# Editing an antibody Fv against an IclR-ED domain-containing protein

The target is an IclR-ED domain-containing protein from Gammaproteobacteria.

Target sequence: MRLSNIEELIEYDGQISVGYMNPVGCVAVANDEHNTLAMLKRRPDESFMDLLKRLDQAIERAVEHEEYIDEINT

Starting Fv, with heavy (H:) and light (L:) chains each numbered sequentially: VH: QITLKESGPTLVKPTQTLTLTCTFSGFSLSTLGVKVSWIRQPPGKALEWLASITRSDTKFYNPSLKSRLTVTKDTSKNQVVLTMTNMDPVDTATYYCARNSISIILYWGQGTLVTVSS VL: DIQMTQSPSSLSTSVGDRVTITCRASQDISNNLAWYQQKPGKAPKLLIYDATKLESGVASRFSGSGSGTDFTFTISSLQPEDVATYFCQQRFTKPKTFGQGTKLEIK

The predicted pose of the binder on its target:
């Protein structure tokens, strides 16, 4: 399985972060210098690898369609 | 060093089709989040976004002009082409191509003035 | 479409003066606002993004503030090389729209 958008984002000075954010829970965030691309909340029973796959897909939506998934600031 | 340059006719008659070419260097459309956009500025008026194209050939058009616009690319030549049909004197403007990082325009070409008159 | 109303349309002031330009969005755009400088005969250049963040390589005399609908661009001490047209742009939603610009001159 490839996380190609995550790999490319990091190659060109972007970043991801995954961790606990009180009170939201476990979150995954992708950004670069000028853009916040995605902010995901880990679902119940979602594996770590499935969260990363979902983040990779969310990066694609942001970069291709300017559709920014934000599950944290709703 | 990132550069973009617009080329094409500077005078077009009403009803004719305008074709503009953006030739760029210092970046590739193959890179994540890179887009090329076309923007115009009529004399004394605000800039108006026309169209954008992504590395995956996803295309976006200003809804008010969509029926008249076509954007295409040739990644191997570092070129993006805008076609605008049925030109009218109100379409007289300076036309720019620009490089976006997703939603933000980082680099602009110098622009080319296109005059539409009989 | 989101309308961007910019004021003043022109401004003439002296070297060393503080310059303030405003931009108002027709709806809440959070911090999704950029400021550009366009010198005569030149391509536009990005100065400020996300309303307040200075683009790398841009002089610290330039700043931005605001959130929501009301935004301000400031030059703390005007320099001769700052003669240009300044305009805002929202990147909140498509189509991305621009203010009409403020022409800045030195008297």

The structures and binding effects described here, however plausible, are computed rather than measured.

## Around His34 and Glu64

The first variant combines L:Y49F and L:E55L. Framework residue L:Tyr49 rests against the target's His34 (target residues carry no prefix), while L:Glu55 in CDR-L2 hydrogen-bonds to that histidine and sits near the like-charged Glu33.

Under this variant, interaction with the target is predicted to be strongly disfavoured, so the starting Fv remains the working design. No reliable binding geometry emerges. Removing two polar groups beside His34 may cost more than relieving the repulsion gains.

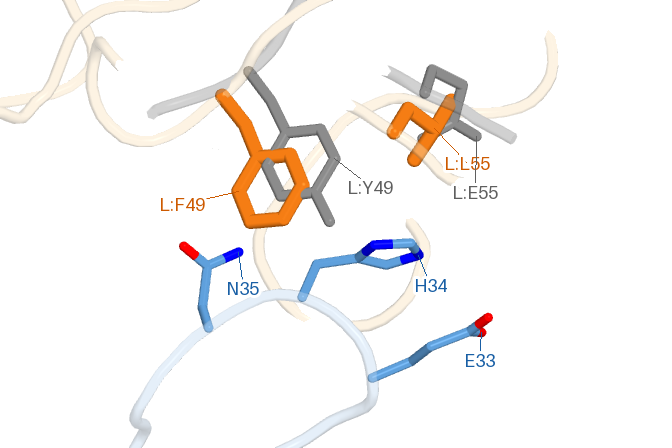
L:Y49F and L:E55L near Glu33, His34 and Asn35, with old side chains in gray, new ones in orange and target residues in blue. In every panel, a dashed line is a polar contact in that particular model; the discussion ignores those that don't recur across predictions.

Over in CDR-H2, H:T54S and H:S56H replace two residues that hydrogen-bond to Glu64, the threonine also leaning against it.

I'd call this pair a predicted winner for binding, and both edits enter the working design. H:Ser54 now bonds to the backbone of Glu64, while H:His56 holds Glu64 through its own backbone and adds a hydrogen bond to Glu60. H:Lys35 and H:Asp57 gain bonds too, though L:Lys94 loses one to His65. Gripping successive turns of this acidic helix probably helps, but I can't separate the edits.

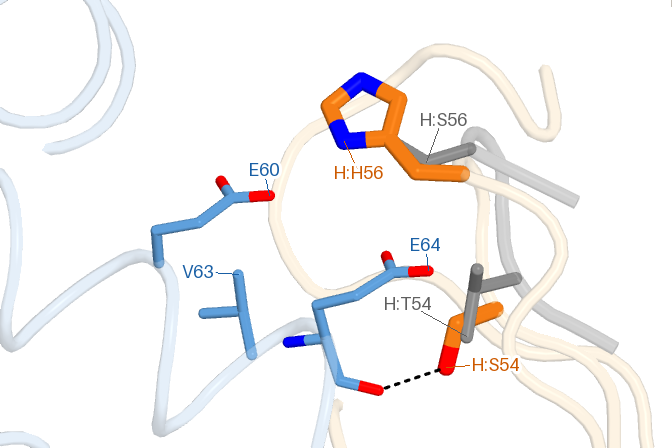
H:T54S and H:S56H beside Glu60, Val63 and Glu64.

H:S30T alters a CDR-H1 serine that only grazes Glu8. With it, L:E55R reverses the charge of the glutamate bonded to His34 near Glu33.

With these in place, the binder is expected to fall far short of the working design. The complex cannot be modelled with confidence. Arginine looks attractive beside Glu33, but it cannot accept a hydrogen bond as glutamate does, which may be what His34 needs.

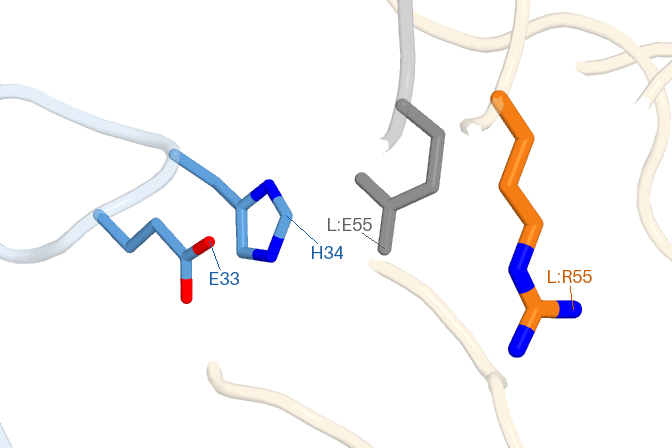
L:E55R with Glu33 and His34.

## The acidic helices and neighbouring loops

H:R55K changes the CDR-H2 arginine that forms a salt bridge with Glu8 and a hydrogen bond with Asn5. L:R91T replaces a CDR-L3 arginine bonded to Asn35 and the His34 backbone.

After these edits, the binder shows a computed loss in affinity relative to the working design. H:Lys55 keeps the salt bridge but not the Asn5 bond, and L:Thr91 makes no lasting contact. Lysine may lack the broad hydrogen-bonding edge that lets arginine serve two partners, though either edit could be responsible.

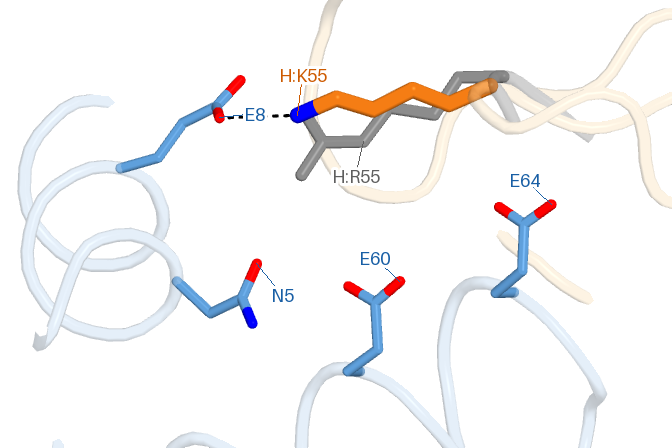
H:R55K among Asn5, Glu8, Glu60 and Glu64.

H:R55Y replaces the same partner of Asn5 and Glu8, while H:F60D swaps a CDR-H2 ring lying against His65 for a carboxylate.

This variant shows sharply reduced binding in the prediction. The tyrosine finds no stable partner, and H:Asp60 lands close to Glu66. Removing a positive charge and adding a negative one is probably a poor trade on so acidic a surface.

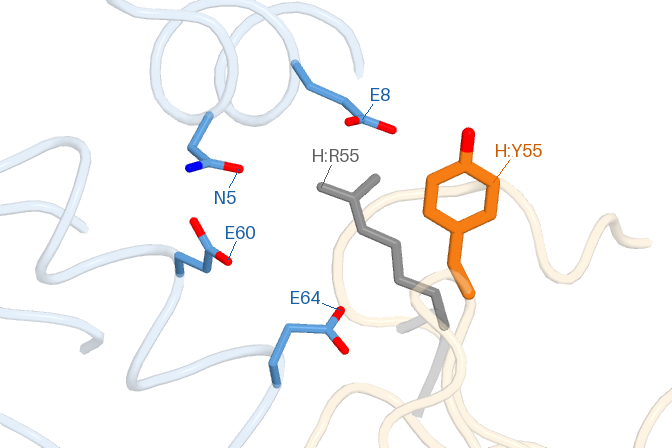
H:R55Y with Asn5, Glu8, Glu60 and Glu64.

H:S54H enlarges the serine tucked against Glu64 and bonded to its backbone. H:I104Y enlarges a CDR-H3 residue touching His34.

Under this variant, the modelled interaction is heavily disfavoured. H:His54 touches Glu64 and bonds to Glu66, and H:Tyr104 still meets His34. However, H:Lys35 loses its bond to Val63 and its packing against Glu66, and H:Ser101 lets go of Asn35. I suspect the added bulk displaces useful neighbours.

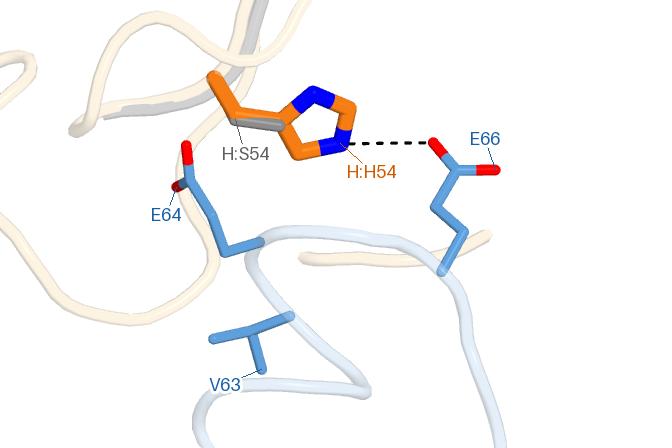
H:S54H beside Val63, Glu64 and Glu66.

H:R55W puts an indole in place of the arginine linking Asn5 and Glu8. H:S103T adds a methyl to a CDR-H3 serine that only brushes Asn35, Glu66 and Tyr68.

I'd call this a loser for predicted binding, by a wide margin. There is no trustworthy arrangement to inspect, but tryptophan cannot form the Glu8 salt bridge, which is a plausible part of the cost.

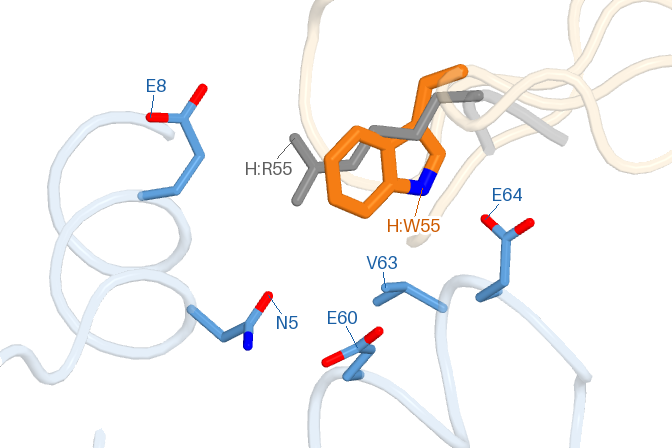
H:R55W among Asn5, Glu8, Glu60, Val63 and Glu64.

## Around Val63 and the His34 loop

H:G33P stiffens CDR-H1 at a glycine in glancing contact with Val63. L:Y49F removes the hydroxyl from a tyrosine that, in the working design, rests on His34 and bonds to the Glu33 backbone.

With both in place, the binder is predicted to underperform the working design. L:Phe49 keeps the His34 contact but loses the bond. H:Pro33 makes a backbone bond to Tyr12, and neighbouring H:Leu32 shifts onto Tyr12, abandoning Glu8 and Leu9. Proline may be reshaping the loop unhelpfully, though the missing hydroxyl could also matter.

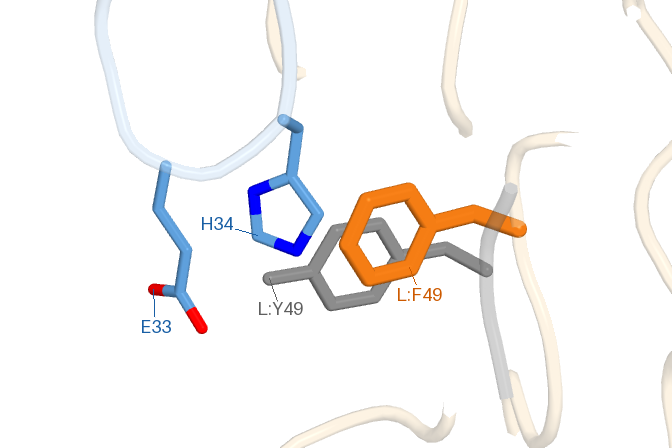
L:Y49F beside Glu33 and His34.

H:T58S trims a CDR-H2 threonine that bonds to Glu64 and lies against both Glu64 and His65. H:I102L rearranges a CDR-H3 side chain nestled among Asn35, Val63, Glu66 and Tyr68.

After these edits, the binder is expected to suffer a large loss in affinity. H:Ser58 keeps its Glu64 bonds and exchanges packing against His65 for a hydrogen bond, while H:Leu102 loses only Glu66. Such modest changes hardly explain the size of the drop. Both edits remove a beta branch, so side-chain shape may matter.

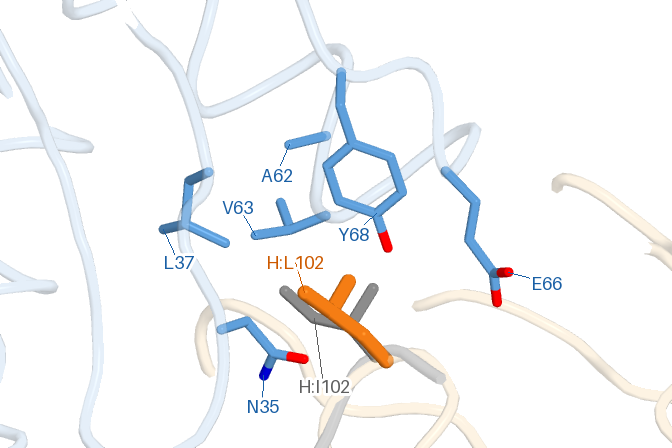
H:I102L among Asn35, Leu37, Ala62, Val63, Glu66 and Tyr68.

H:L32F enlarges the CDR-H1 leucine that touches Asn5, Glu8, Leu9, Ile59 and Val63 and bonds to Glu8 through its backbone. H:H56S returns the histidine engaging Glu60 and Glu64 to serine.

This variant shows essentially unchanged computed binding, and the working design stays. H:Phe32 gains Tyr12 but loses Asn5, Ile59 and the backbone bond, while H:Ser56 bonds only to Glu64. New CDR-H3 contacts with Leu37, Glu66 and Tyr68 may compensate. In this setting, at least, the Glu60 bond looks dispensable.

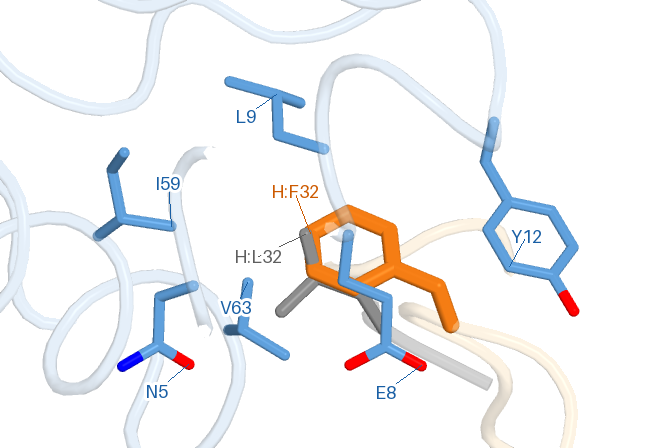
H:L32F among Asn5, Glu8, Leu9, Tyr12, Ile59 and Val63.

## The helix end at His65

H:R55Y again replaces the arginine holding Asn5 and Glu8, now paired with H:F60I at the ring resting on His65.

Under this variant, interaction with the target is predicted to be disfavoured. The tyrosine again lacks a steady partner, while H:Ile60 touches His65 and Glu66. The setback is smaller than when H:F60D accompanies the same edit, which suggests that this spot suits a hydrophobic side chain better than an acid.

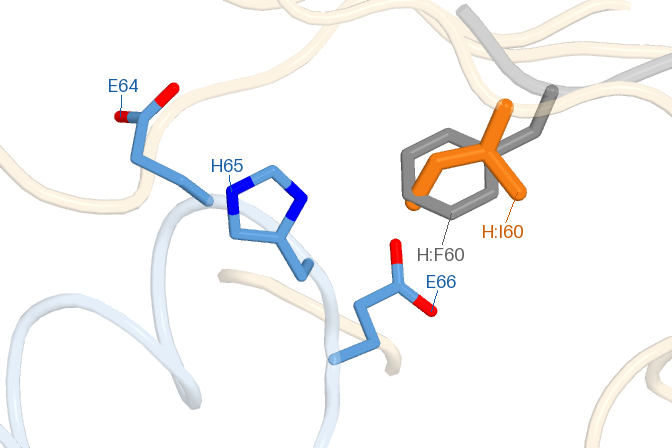
H:F60I beside Glu64, His65 and Glu66.

H:T58V exchanges hydroxyl for methyl in the threonine that bonds to Glu64 and touches His65. L:R91Y replaces the arginine bonded to His34 and Asn35.

I'd call this pair a winner for modelled binding, and both edits join the working design. H:Val58 fits against Glu64 and His65 without hydrogen bonds, L:Tyr91 has no persistent target contact, and H:Ile102 picks up Ala62. H:Ser54 switches from the Glu64 backbone to its side chain. The contacts don't readily explain the gain. Valine keeps the branched shape that serine lacks, so shape may count for more than the hydroxyl, but neither edit is tested alone.

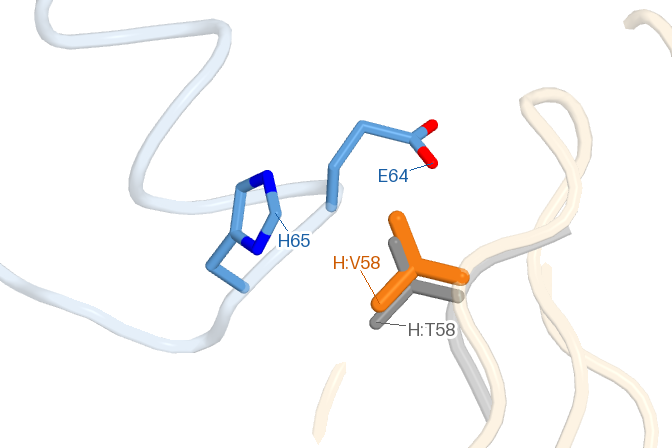
H:T58V against Glu64 and His65.

H:F60N puts a small amide in place of the ring against His65. H:I102M changes the isoleucine now seated among Asn35, Ala62, Val63 and Glu66.

With these in place, the binder is predicted to trail the working design badly. H:Asn60 holds no consistent contact, H:Met102 trades Glu66 for Leu37, and L:Lys94 loses a salt bridge to Glu66. Uncovering His65 and introducing a more flexible side chain could both loosen the fit.

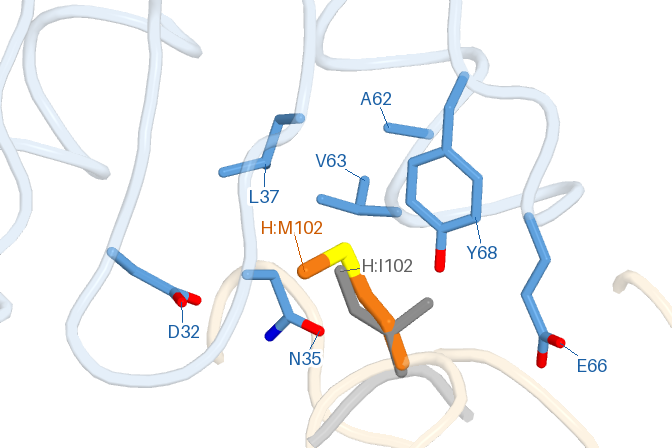
H:I102M among Asp32, Asn35, Leu37, Ala62, Val63, Glu66 and Tyr68.

## His34 and the Leu9 patch

H:L106F enlarges a CDR-H3 leucine touching His34, and L:E55D shortens the glutamate bonded to the same histidine.

After these edits, computed affinity falls far below that of the working design. H:Phe106 still meets His34, but L:Asp55 no longer engages the target. Although L:Tyr49 gains a bond to His34, H:Ser101 and H:Ile102 both lose Asn35. Aspartate is probably too short, and the larger ring may push CDR-H3 aside.

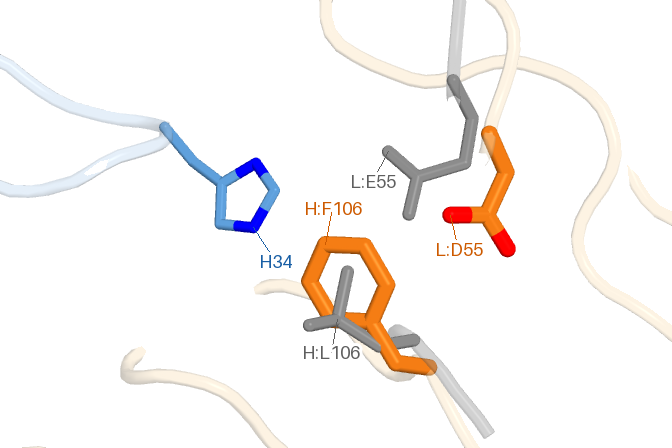
H:L106F and L:E55D around His34.

H:L32V shortens the leucine that bonds to Glu8 through its backbone and covers Leu9, Ile59 and Val63. H:L106M changes the leucine against His34.

This variant shows reduced predicted binding. H:Met106 keeps its contact, while H:Val32 touches Glu8, Tyr12 and Val63 but loses Leu9, Ile59 and the backbone bond. H:Arg55 also releases Asn5. Valine may be too short to fill this hydrophobic patch, though methionine could share the blame.

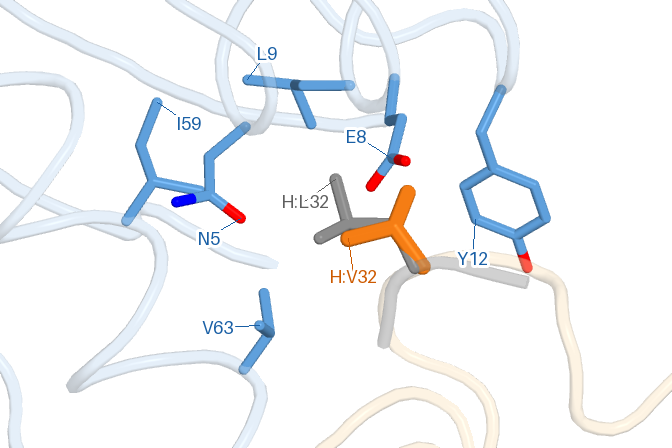
H:L32V among Asn5, Glu8, Leu9, Tyr12, Ile59 and Val63.

## The whole interface

The best design carries H:T54S, H:S56H, H:T58V and L:R91Y. It is predicted to bind far better than the starting Fv, with moderate confidence in the modelled interface.

Final sequence: VH: QITLKESGPTLVKPTQTLTLTCTFSGFSLSTLGVKVSWIRQPPGKALEWLASISRHDVKFYNPSLKSRLTVTKDTSKNQVVLTMTNMDPVDTATYYCARNSISIILYWGQGTLVTVSS VL: DIQMTQSPSSLSTSVGDRVTITCRASQDISNNLAWYQQKPGKAPKLLIYDATKLESGVASRFSGSGSGTDFTFTISSLQPEDVATYFCQQYFTKPKTFGQGTKLEIK

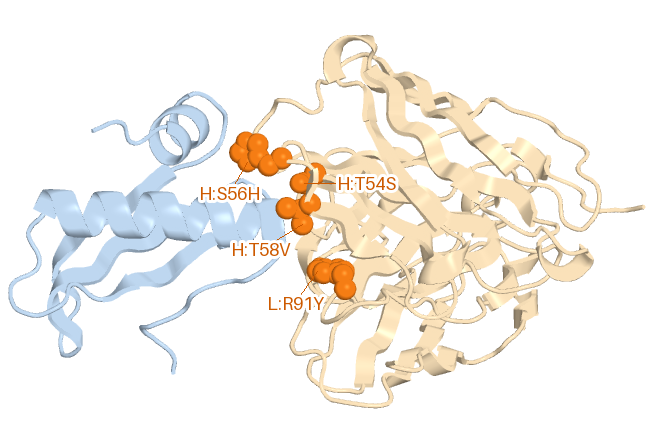
The final complex, with the target in pale blue, the binder in pale orange and side chains that differ from the start as orange spheres.

Because the edits come in pairs, preferences at single positions are inferences. The predictions favour positive charge facing the target's acids, with H:Arg55 at Glu8 and the unedited H:Lys35, L:Lys94 and L:Lys96 around Glu66. Along Glu64 they favour a small H:Ser54 and a branched H:Val58, with a hydrogen-bonding side chain such as H:His56 between them. They also favour keeping the hydrophobic shapes of H:Leu32 over Leu9, Ile59 and Val63, H:Ile102 between Asn35 and Val63, and H:Phe60 against His65.

His34 appears best served by H:Leu106, L:Tyr49 and a full-length L:Glu55, despite nearby Glu33, whereas the bonds made by L:Arg91 can be spared. The changes to avoid, on these predictions, are aromatic replacements for H:Arg55, an acid or small amide in place of H:Phe60, extra bulk at H:Ser54 or beside His34, and even conservative substitutes for H:Ile102.